Our target was the OmpA-like domain-containing protein from Pseudomonadaceae.

Target sequence: MCLITKSTTDGTLCDVKGATLTPTSEHSYLGIMKTLKTLSAVCLSLALAACASKAPEPTPPPPPPPSWAESRVEPLTVLAEKEGFEVVREGEQIRLIIPVEGNFHPKRTLLLPSGLVPISKVAKALKEDPNSQYAVIGHSDSTGEQDLNQKLSLERAQAVASILMLGGVSSKRMSLTSMGEDQPRADNSTHTGRMLNRRVEILLTPYPTRVAMAN

Starting binder sequence: ELTKKEIKKIVKKAVKKGVKEVMKEHKGVSFKSKEERNESHYKAYSKAVKEFDKAVGGKLNDPQLYELVLAYISIQVSKALEKAIKERREKAQ

The predicted pose of the binder on its target:
């Protein structure tokens, strides 16, 4: 159940576009004719190219395969948006953002029932990806004492990490960190900014394994 | 040292006690708001954790395992509380 490999199959994006561009209304008959049309088009293209040139032009290099992040960002975004979570790609890493508001008890580090279900769904999706590792990072706003904010953000990160592990994500592929108030994403002087700062992030990065390297 | 089977048995008893206490205080066949449901979950969870800690009597010394147990208790309380409310509602029909 790798979210990325289900959507990729080599040039899947190109194949999806081609399939979308050639819809027909007669399915059973045109399924066979579709295969035949594809073969005819390829043969015709090759014949035209052969007639047009005595010296072969250099063929363009094939496109590089999708990166670890390219193959994962869209499936994770689709999953996360259904659950009200934000996904941000940062080069070859992906950040899944879980707000404290609506997912944790107010002023506490216990997940609400409404937070438990979505995070469990994320855990099942992440469990199936052998090529990823995870940093679970707690963040707070700047309100209150720094030591308390460090403790609360760590406990919230632990709550999320525990759900991931119960859902099957290996502890060997997971780390736990708290940043307290030190890494704001928004302006702490506003209510909305403080709400955006109170969050747990799951930072996804490539996990090199022998199995992953062989693929 | 406690086995996984023993831990789950202790959790089951602890969750039952926490949910029972909340259901004695909550007289309705439903929760009137999300806030009421959330507070009931917290109260049942808090009681269940206290009962679990009493029952293990310090025999659980692995902090990482303890955190997993707390998460497990929270999930089991959520499920048991929903079940208890559903059963009360069905008996009232």
């Amino acid at each position: 159940m790798c979210l990325i490999t289900k959507s990729t199959t080599d040039g899947t994006l190109c194949d999806v576009k081609g399939a979308t561009l050639t819809p027909t209304s007669e399915h059973s008959y045109l399924g066979i004719m579709k295969t035949l049309k594809t073969l005819s088009a390829v043969c015709l293209s090759l014949a035209l190219a052969a007639c047009a040139s005595k010296a072969p032009e250099p063929t363009p290099p094939p496109p590089p395969p999708p990166s670890w992040a390219e193959s994962r960002v869209e499936p994770l975004t689709v999953l996360a948006e259904k659950e009200g979570f934000e996904v941000v790609r940062e080069g070859e890493q992906i950040r899944l953002i879980i707000p404290v508001e609506g997912n944790f008890h107010p002023k506490r580090t216990l997940l609400l029932p409404s937070g438990l279900v979505p995070i469990s769904k994320v855990a099942k999706a992440l469990k199936e990806d052998p090529n990823s590792q995870y940093a679970v990072i707690g963040h707070s706003d700047s309100t209150g004492e720094q030591d308390l904010n460090q403790k609360l953000s760590l406990e919230r990160a632990q709550a999320v990490a525990s759900i991931l592990m119960l859902g099957g994500v290996s502890s060997k592929r997971m780390s736990l960190t708290s940043m307290g108030e030190d890494q704001p994403r928004a302006d702490n002087s506003t209510h909305t900014g403080r709400m955006l700062n109170r969050r747990v992030e799951i930072l996804l990065t490539p996990y090199p394994t022998r199995v992953a390297m062989a693929n | 040292e406690l086995t996984k089977k023993e831990i789950k048995k202790i959790v089951k008893k602890a969750v039952k006690k926490g949910v029972k206490e909340v259901m004695k205080e909550h007289k309705g066949v439903s929760f009137k708001s999300k806030e009421e449901r959330n507070e009931s979950h917290y109260k049942a969870y808090s009681k269940a954790v206290k009962e679990f800690d009493k029952a293990v009597g310090g025999k659980l010394n692995d902090p990482q395992l303890y955190e997993l147990v707390l998460a497990y208790i929270s999930i089991q309380v959520s499920k048991a509380l929903e079940k208890a409310i559903k059963e009360r509602r069905e008996k009232a029909q």

Nothing you will hear was measured at the bench: the structures and the effects on binding are all computed predictions.

## Step 1: Tyr42 to Arg

The first mutation was Tyr42 to Arg, in the binder's second helix. With it introduced into the starting design, predicted binding to the target weakened by a large margin, so the starting design stayed the best design so far.

Before the change, the binder's Tyr42 lay against the target's Arg108 and Leu110, two loop residues. With Arg there, the model could not settle on a trustworthy placement, so there were no new contacts to read. A plausible reason is charge: the mutation set a positive side chain where the target already had one, Arg108, and gave up an aromatic ring.

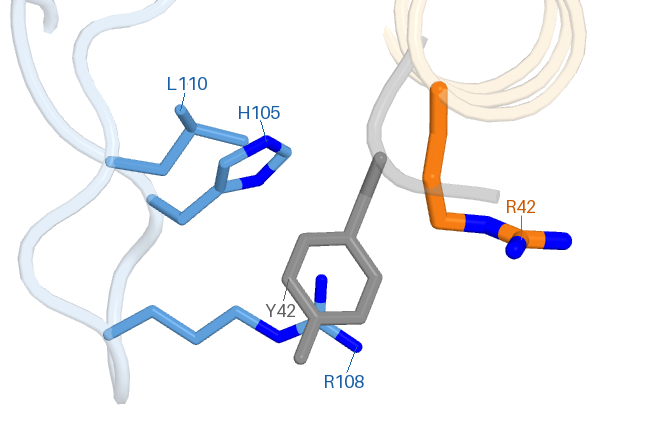
Close-up of the binder's Tyr42 to Arg mutation, with the old side chain in gray, the new one in orange, and the target's His105, Arg108 and Leu110 in blue. In every panel, a dashed line is a polar contact in that particular model; the text follows the consensus of the predictions, so the two can differ.

## Step 2: Glu39 to Leu

It was Glu39 to Leu that we evaluated next, three positions back along the same helix, and the resulting binder was predicted to be a far looser binder than the best design so far. The mutation was dropped.

The binder's Glu39 had only a light touch on the target's Arg108. Once Leu replaced it, the modelled complex had no dependable pose. Leu is uncharged and greasy, so the likely cost was the loss of a negative charge near a positive residue. The slight original contact does not by itself explain so large a drop.

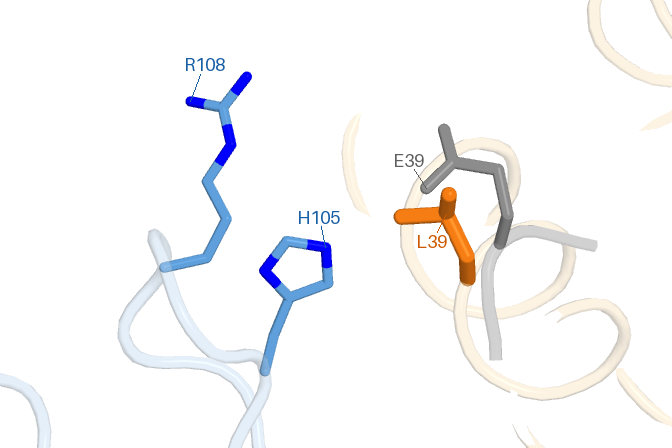
Close-up of the binder's Glu39 to Leu mutation, with the target's His105 and Arg108.

## Step 3: Tyr42 to Asp, with Glu67 to Thr

Two mutations went in together here: Tyr42 to Asp in the second helix and Glu67 to Thr in the third. Per the model, the pair probably impaired recognition of the target severely, and neither was kept.

Tyr42 had been covering the target's Arg108 and Leu110, while Glu67 rested on the target's Gln158. Neither replacement could be placed with confidence. Asp does carry a charge opposite to that of Arg108, but it is small and polar, and it probably could not replace the ring's cover over Leu110. We cannot say how much of the loss came from position 67.

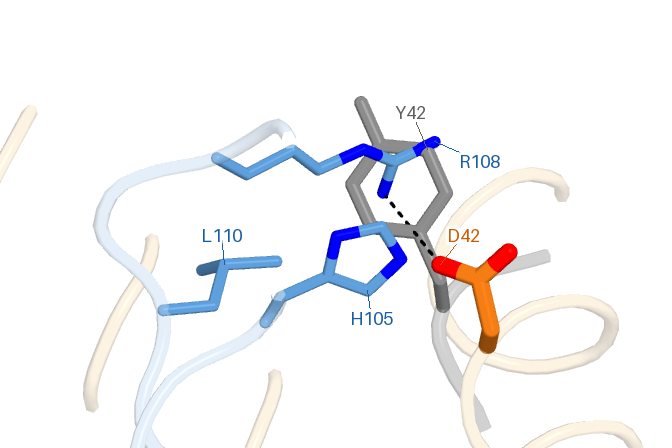
Close-up of the binder's Tyr42 to Asp mutation, with the target's His105, Arg108 and Leu110.

## Step 4: Glu1 to Gly, with Leu68 to Val

Next came Glu1 to Gly, in the loop at the start of the binder, and Leu68 to Val, in the third helix. Swapped into the best design so far, this pair boosted predicted binding to the target, and both mutations were carried forward.

Residue 1 had no steady contact with the target before or after. Leu68 had packed against the target's Ser162, Met165 and Leu166; Val68 kept the last two and let go of Ser162. Nearby, the binder's Gln64 now reached Met165 and Tyr72 reached Leu166. Perhaps the smaller side chain, still nonpolar, let its neighbors in closer. The two mutations were never separated, so the gain belongs to the pair.

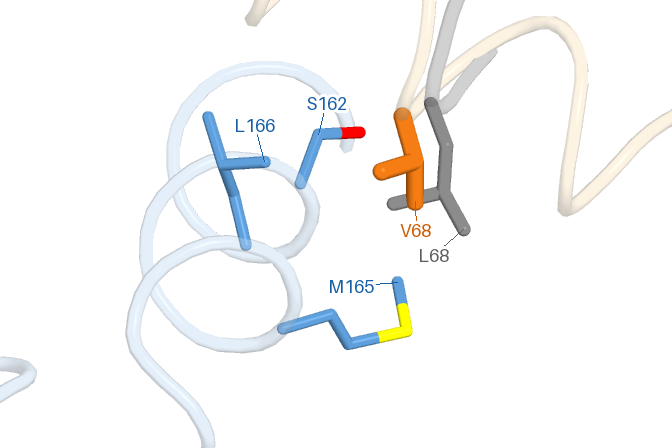
Close-up of the binder's Leu68 to Val mutation, with the target's Ser162, Met165 and Leu166.

## Step 5: Ala71 to Met

Ala71 to Met, in the middle of the third helix, appeared to impair predicted binding to the target badly. The best design so far was left unchanged.

The result is instructive, because the new side chain made more contacts than the old. Ala71 had touched only the target's Ser162; Met71 touched Leu111, Ala159, Ser162, Ile163 and Leu166. Elsewhere, though, the binder's His41 lost its hydrogen bond to the target's His105, Ile75 came away from Ile163, and Ser78 came away from Pro113. The likely reading is that a bulky side chain here pushed the surrounding interface out of place.

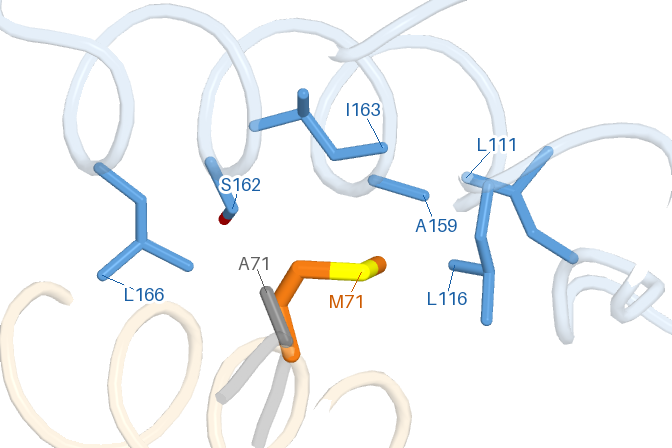
Close-up of the binder's Ala71 to Met mutation, with the target's Leu111, Leu116, Ala159, Ser162, Ile163 and Leu166.

## Step 6: Asn38 to Asp, with Tyr42 to Glu

Both mutations in this step sat in the second helix: Asn38 to Asp and Tyr42 to Glu. Our annotation for the resulting binder was that it should bind the target worse, a plain loss though not a drastic one. Neither mutation was adopted.

Asp38 stayed against the target's Leu112, as Asn38 had. Glu42 kept Leu110, formed a salt bridge with Arg108, and added a hydrogen bond to His105. But the binder's Glu39 gave up its own salt bridge with Arg108, and His41 lost both its hydrogen bond to His105 and its packing on Leu110. The new acid seems to have taken over partnerships the interface already had, at the price of an aromatic ring.

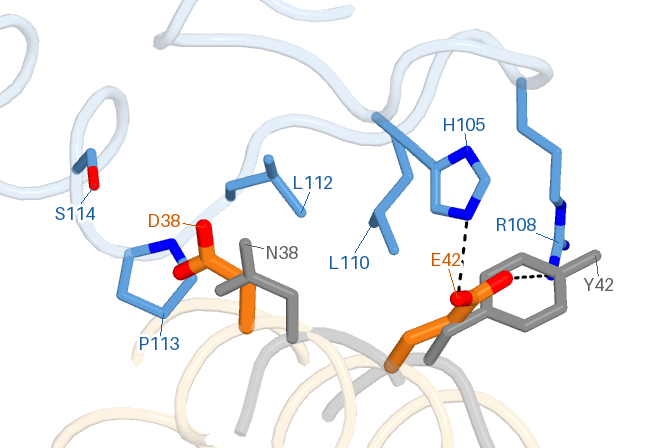
Close-up of the binder's Tyr42 to Glu and Asn38 to Asp mutations, with the target's His105, Arg108, Leu110, Leu112, Pro113 and Ser114.

## Step 7: Tyr42 to Arg, with Tyr72 to Gln

Tyr42 to Arg returned, now on the improved background and joined by Tyr72 to Gln in the third helix. With both introduced into the binder, predicted binding to the target weakened greatly, and the best design so far held its place.

Tyr42 still covered the target's Arg108 and Leu110, and Tyr72 lay on Leu166. The model offered no reliable pose for the double mutant. Arg facing Arg108 again suggests charge repulsion. Exchanging an aromatic ring for polar Gln beside Leu166 may have added to the damage, but its share is unknown.

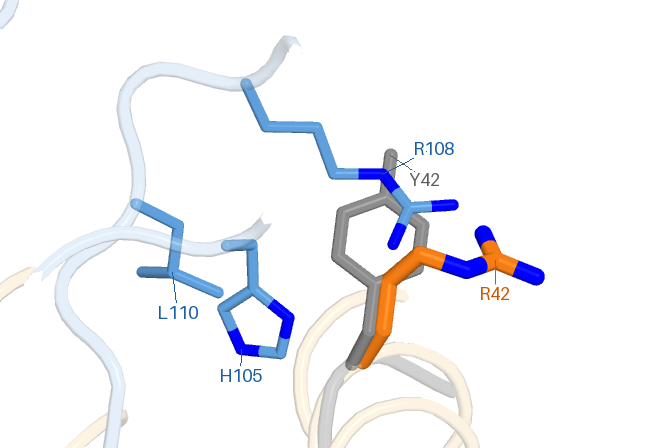
Close-up of the binder's Tyr42 to Arg mutation laid onto the earlier design's pose, with the target's His105, Arg108 and Leu110.

## Step 8: Glu39 to His

It was Glu39 to His that was evaluated here, and the resulting binder was predicted to be looser than the best design so far. The loss was plain rather than large, and Glu39 was retained.

In the best design so far, Glu39 formed a salt bridge with the target's Arg108. His39 had no steady contact with the target at all. The binder's Tyr42 did pick up a hydrogen bond to Arg108, which apparently was not enough to compensate. Losing the negative charge opposite Arg108 is the simplest explanation.

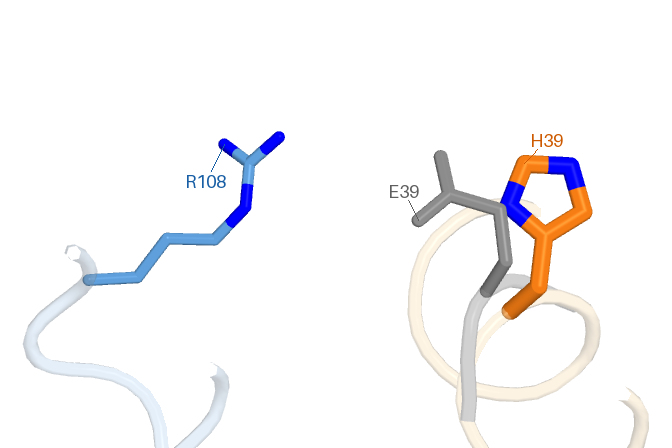
Close-up of the binder's Glu39 to His mutation, with the target's Arg108.

## Step 9: Tyr42 to Ala, with Ala71 to Tyr

This step made one side chain smaller and another larger: Tyr42 to Ala in the second helix and Ala71 to Tyr in the third. Per the model, the combination probably impaired recognition of the target severely, so it was not carried forward.

Tyr42 had packed on the target's Arg108 and Leu110, and Ala71 on Ser162. No believable arrangement emerged for either new residue. Ala is too short to replace the ring at 42, and Tyr may be too big for the space at 71. Size could explain both halves, but the step does not tell us which mattered more.

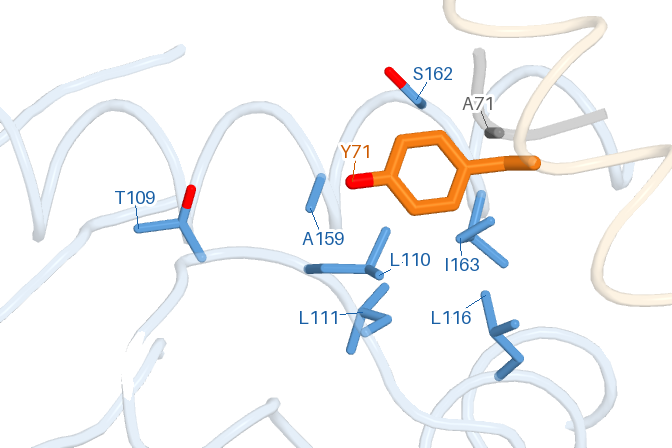
Close-up of the binder's Ala71 to Tyr mutation, with the target's Thr109, Leu110, Leu111, Leu116, Ala159, Ser162 and Ile163.

## Step 10: Tyr72 to Ala, with Ile75 to Arg

Tyr72 to Ala and Ile75 to Arg both fell in the third helix. Swapped into the best design so far, the two together strongly impaired predicted binding to the target, and they were discarded.

Tyr72 had rested on the target's Leu166, and Ile75 on Leu116 and Ile163. With both replaced, the predicted pose was not one to trust. The probable reason is that the binder gave up nonpolar surface in a greasy patch and put a charge there instead. The contributions of the two positions remain tangled.

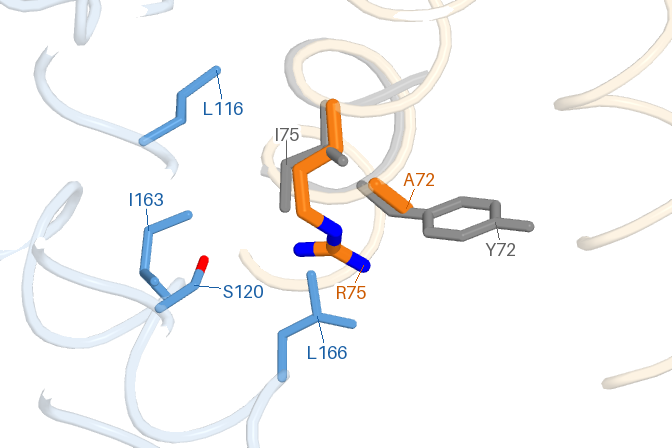
Close-up of the binder's Ile75 to Arg and Tyr72 to Ala mutations laid onto the earlier design's pose, with the target's Leu116, Ser120, Ile163 and Leu166.

## Step 11: Tyr42 to Trp, with Ile75 to Trp

Here Trp went in at two places, Tyr42 to Trp and Ile75 to Trp. The pair appeared to impair predicted binding to the target by a wide margin, and the best design so far stood.

Trp42 held the same neighbors as Tyr42, the target's Arg108 and Leu110. Trp75 kept Leu116 but traded Ile163 for Val117 and Ser120. The contacts at 42 therefore give no reason for the loss. The shift at 75 hints that Trp was too large to sit where Ile had, though the step cannot prove it.

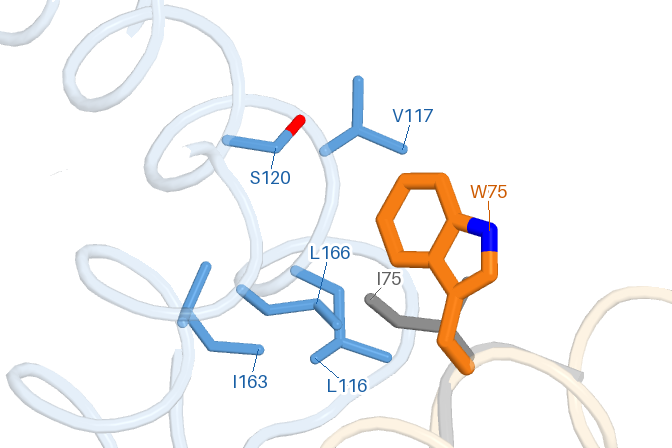
Close-up of the binder's Ile75 to Trp mutation, with the target's Leu116, Val117, Ser120, Ile163 and Leu166.

## Step 12: Asn38 to Lys, with Glu67 to Lys

Two lysines were introduced, Asn38 to Lys in the second helix and Glu67 to Lys in the third. Our annotation for this binder was that it should bind the target much worse, and both mutations were left out.

Asn38 had packed on the target's Leu112. Glu67 had packed on Gln158, and its backbone had made a hydrogen bond to Ser162. The double mutant had no pose we could rely on. Long, positively charged side chains probably suited these spots poorly, but we cannot assign the loss to one of them.

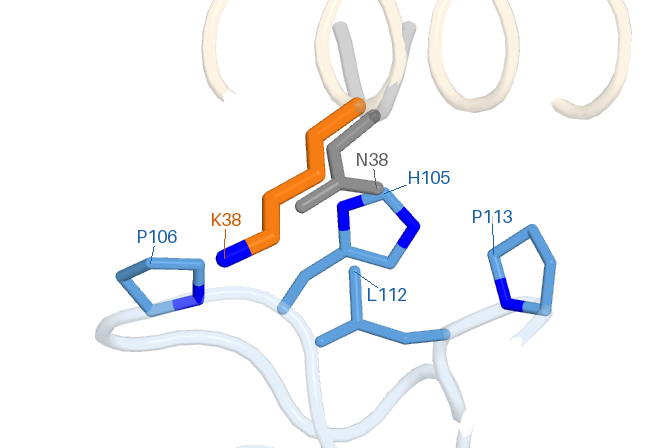
Close-up of the binder's Asn38 to Lys mutation laid onto the earlier design's pose, with the target's His105, Pro106, Leu112 and Pro113.

## Step 13: Tyr42 to Phe, with Ala71 to His

The mutations were Tyr42 to Phe, which removes only a hydroxyl, and Ala71 to His. With the pair introduced into the binder, predicted binding to the target weakened greatly, and neither was kept.

Phe42 still packed on the target's Arg108 and Leu110. His71 kept Ser162 and added Ala159. Around them, the binder's His41 lost Leu110, while Gln64 and Val68 both lost Met165. A larger, more polar side chain at 71 may have disturbed its neighbors, though Phe42 cannot be cleared of blame.

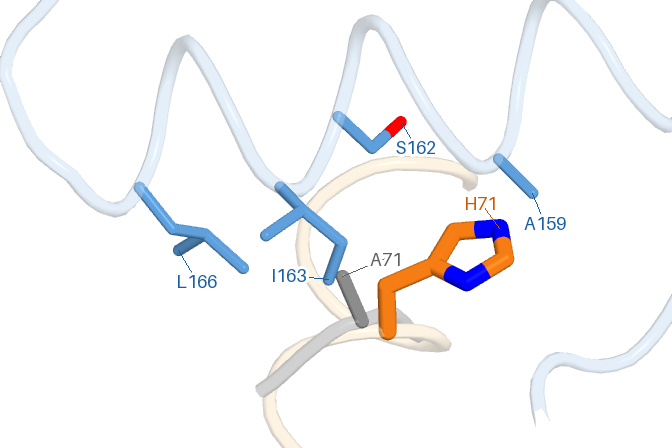
Close-up of the binder's Ala71 to His mutation, with the target's Ala159, Ser162, Ile163 and Leu166.

## Step 14: Ala71 to Lys

It was Ala71 to Lys, on its own, that was evaluated next, and the resulting binder was predicted to be a far looser binder of the target than the best design so far. Ala71 stayed.

The small Ala had sat against the target's Ser162. Lys left the model without a convincing pose. Lys is both long and charged, and its bulk alone could plausibly be too much for this spot.

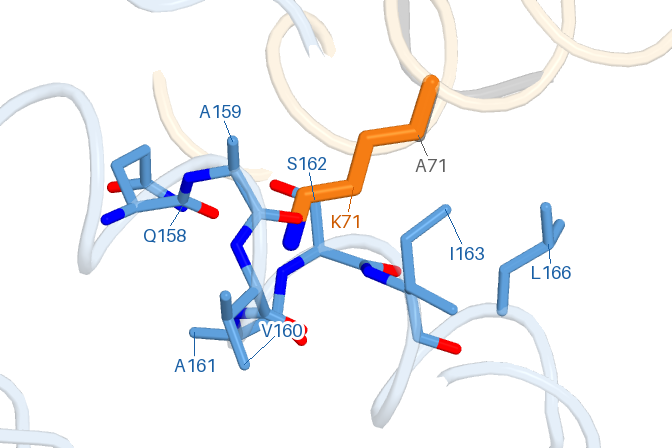
Close-up of the binder's Ala71 to Lys mutation laid onto the earlier design's pose, with the target's Gln158, Ala159, Val160, Ala161, Ser162, Ile163 and Leu166.

## Step 15: Ser74 to Asn

Per the model, Ser74 to Asn, in the third helix, probably enhanced recognition of the target. It was carried forward and gave us a new best design so far.

Ser74 had packed on the target's Leu116. Asn74 kept that contact, and its side chain added a hydrogen bond to the backbone of Leu111. In the second helix, Glu39 gained a hydrogen bond to His105 and Tyr42 gained one to Arg108, while His41 lost its hydrogen bond to His105 and its packing on Leu110. The likely benefit was a slightly longer polar side chain that could reach a backbone partner without losing its nonpolar neighbor.

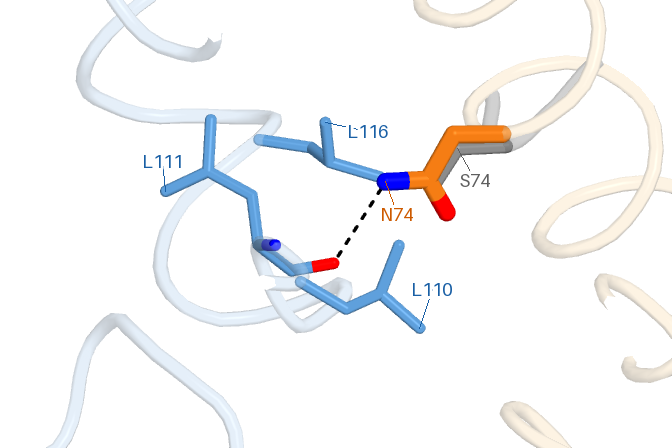
Close-up of the binder's Ser74 to Asn mutation, with the target's Leu110, Leu111 and Leu116.

## Step 16: Asn38 to Asp, with Glu67 to Asn

Asn38 to Asp was paired with Glu67 to Asn. Swapped into the best design so far, the two did not noticeably alter predicted binding to the target, so they were not carried forward.

Asp38 packed on the target's Leu112 just as Asn38 had. Asn67 stayed on Gln158, added a hydrogen bond to it, and kept the backbone hydrogen bond to Ser162. The binder's Ala71 also gained contact with Ile163. With the old contacts preserved, little change is unsurprising, although the extra ones brought no visible gain.

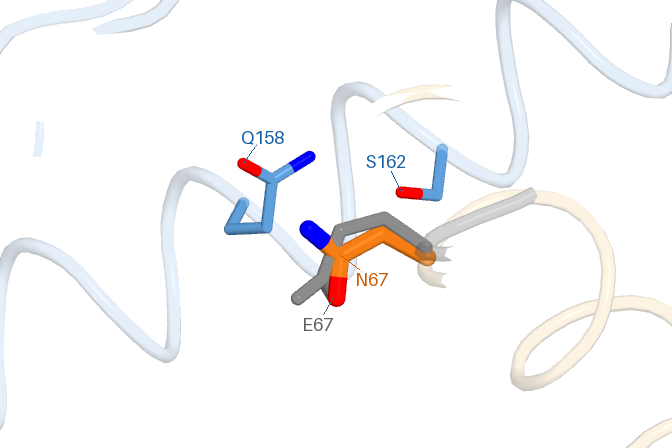
Close-up of the binder's Glu67 to Asn mutation, with the target's Gln158 and Ser162.

## The design we ended with

The overall best was the design from Step 15: the starting binder with Glu1 to Gly, Leu68 to Val and Ser74 to Asn. It was predicted to bind far better than the starting design.

Final binder sequence: GLTKKEIKKIVKKAVKKGVKEVMKEHKGVSFKSKEERNESHYKAYSKAVKEFDKAVGGKLNDPQLYEVVLAYINIQVSKALEKAIKERREKAQ

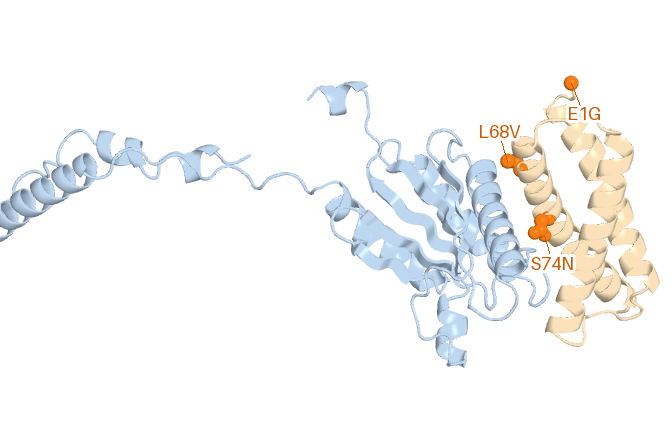
The whole final complex, with the target in pale blue, the binder in pale orange, and the side chains that differ from the start as orange spheres.

## What this target wants from a binder

The predictions favor a second helix that meets the target's His105 to Pro113 stretch with an acid and an aromatic ring. Glu39 should stay negative to face Arg108; both Leu and His were predicted to do worse there. Tyr42 should stay Tyr. Every replacement lost ground in the predictions, though only Arg was tested alone, so the case against Phe and Trp is weaker.

On the third helix, the predictions favor a small, nonpolar residue at 71, where Met and Lys each failed alone, and Asn at 74, where it can reach the backbone of Leu111. Val at 68 looks good, with the caution that it arrived together with Gly1. Ile75 and Tyr72 appear to serve best as nonpolar cover for Leu116, Ile163 and Leu166, but they were changed only in pairs. Positions 38 and 67 seem more tolerant: Asp and Asn together were neutral, while two lysines were not.

What the predictions advise against, then, is positive charge facing Arg108, bulk at position 71, and the assumption that more contacts mean tighter predicted binding.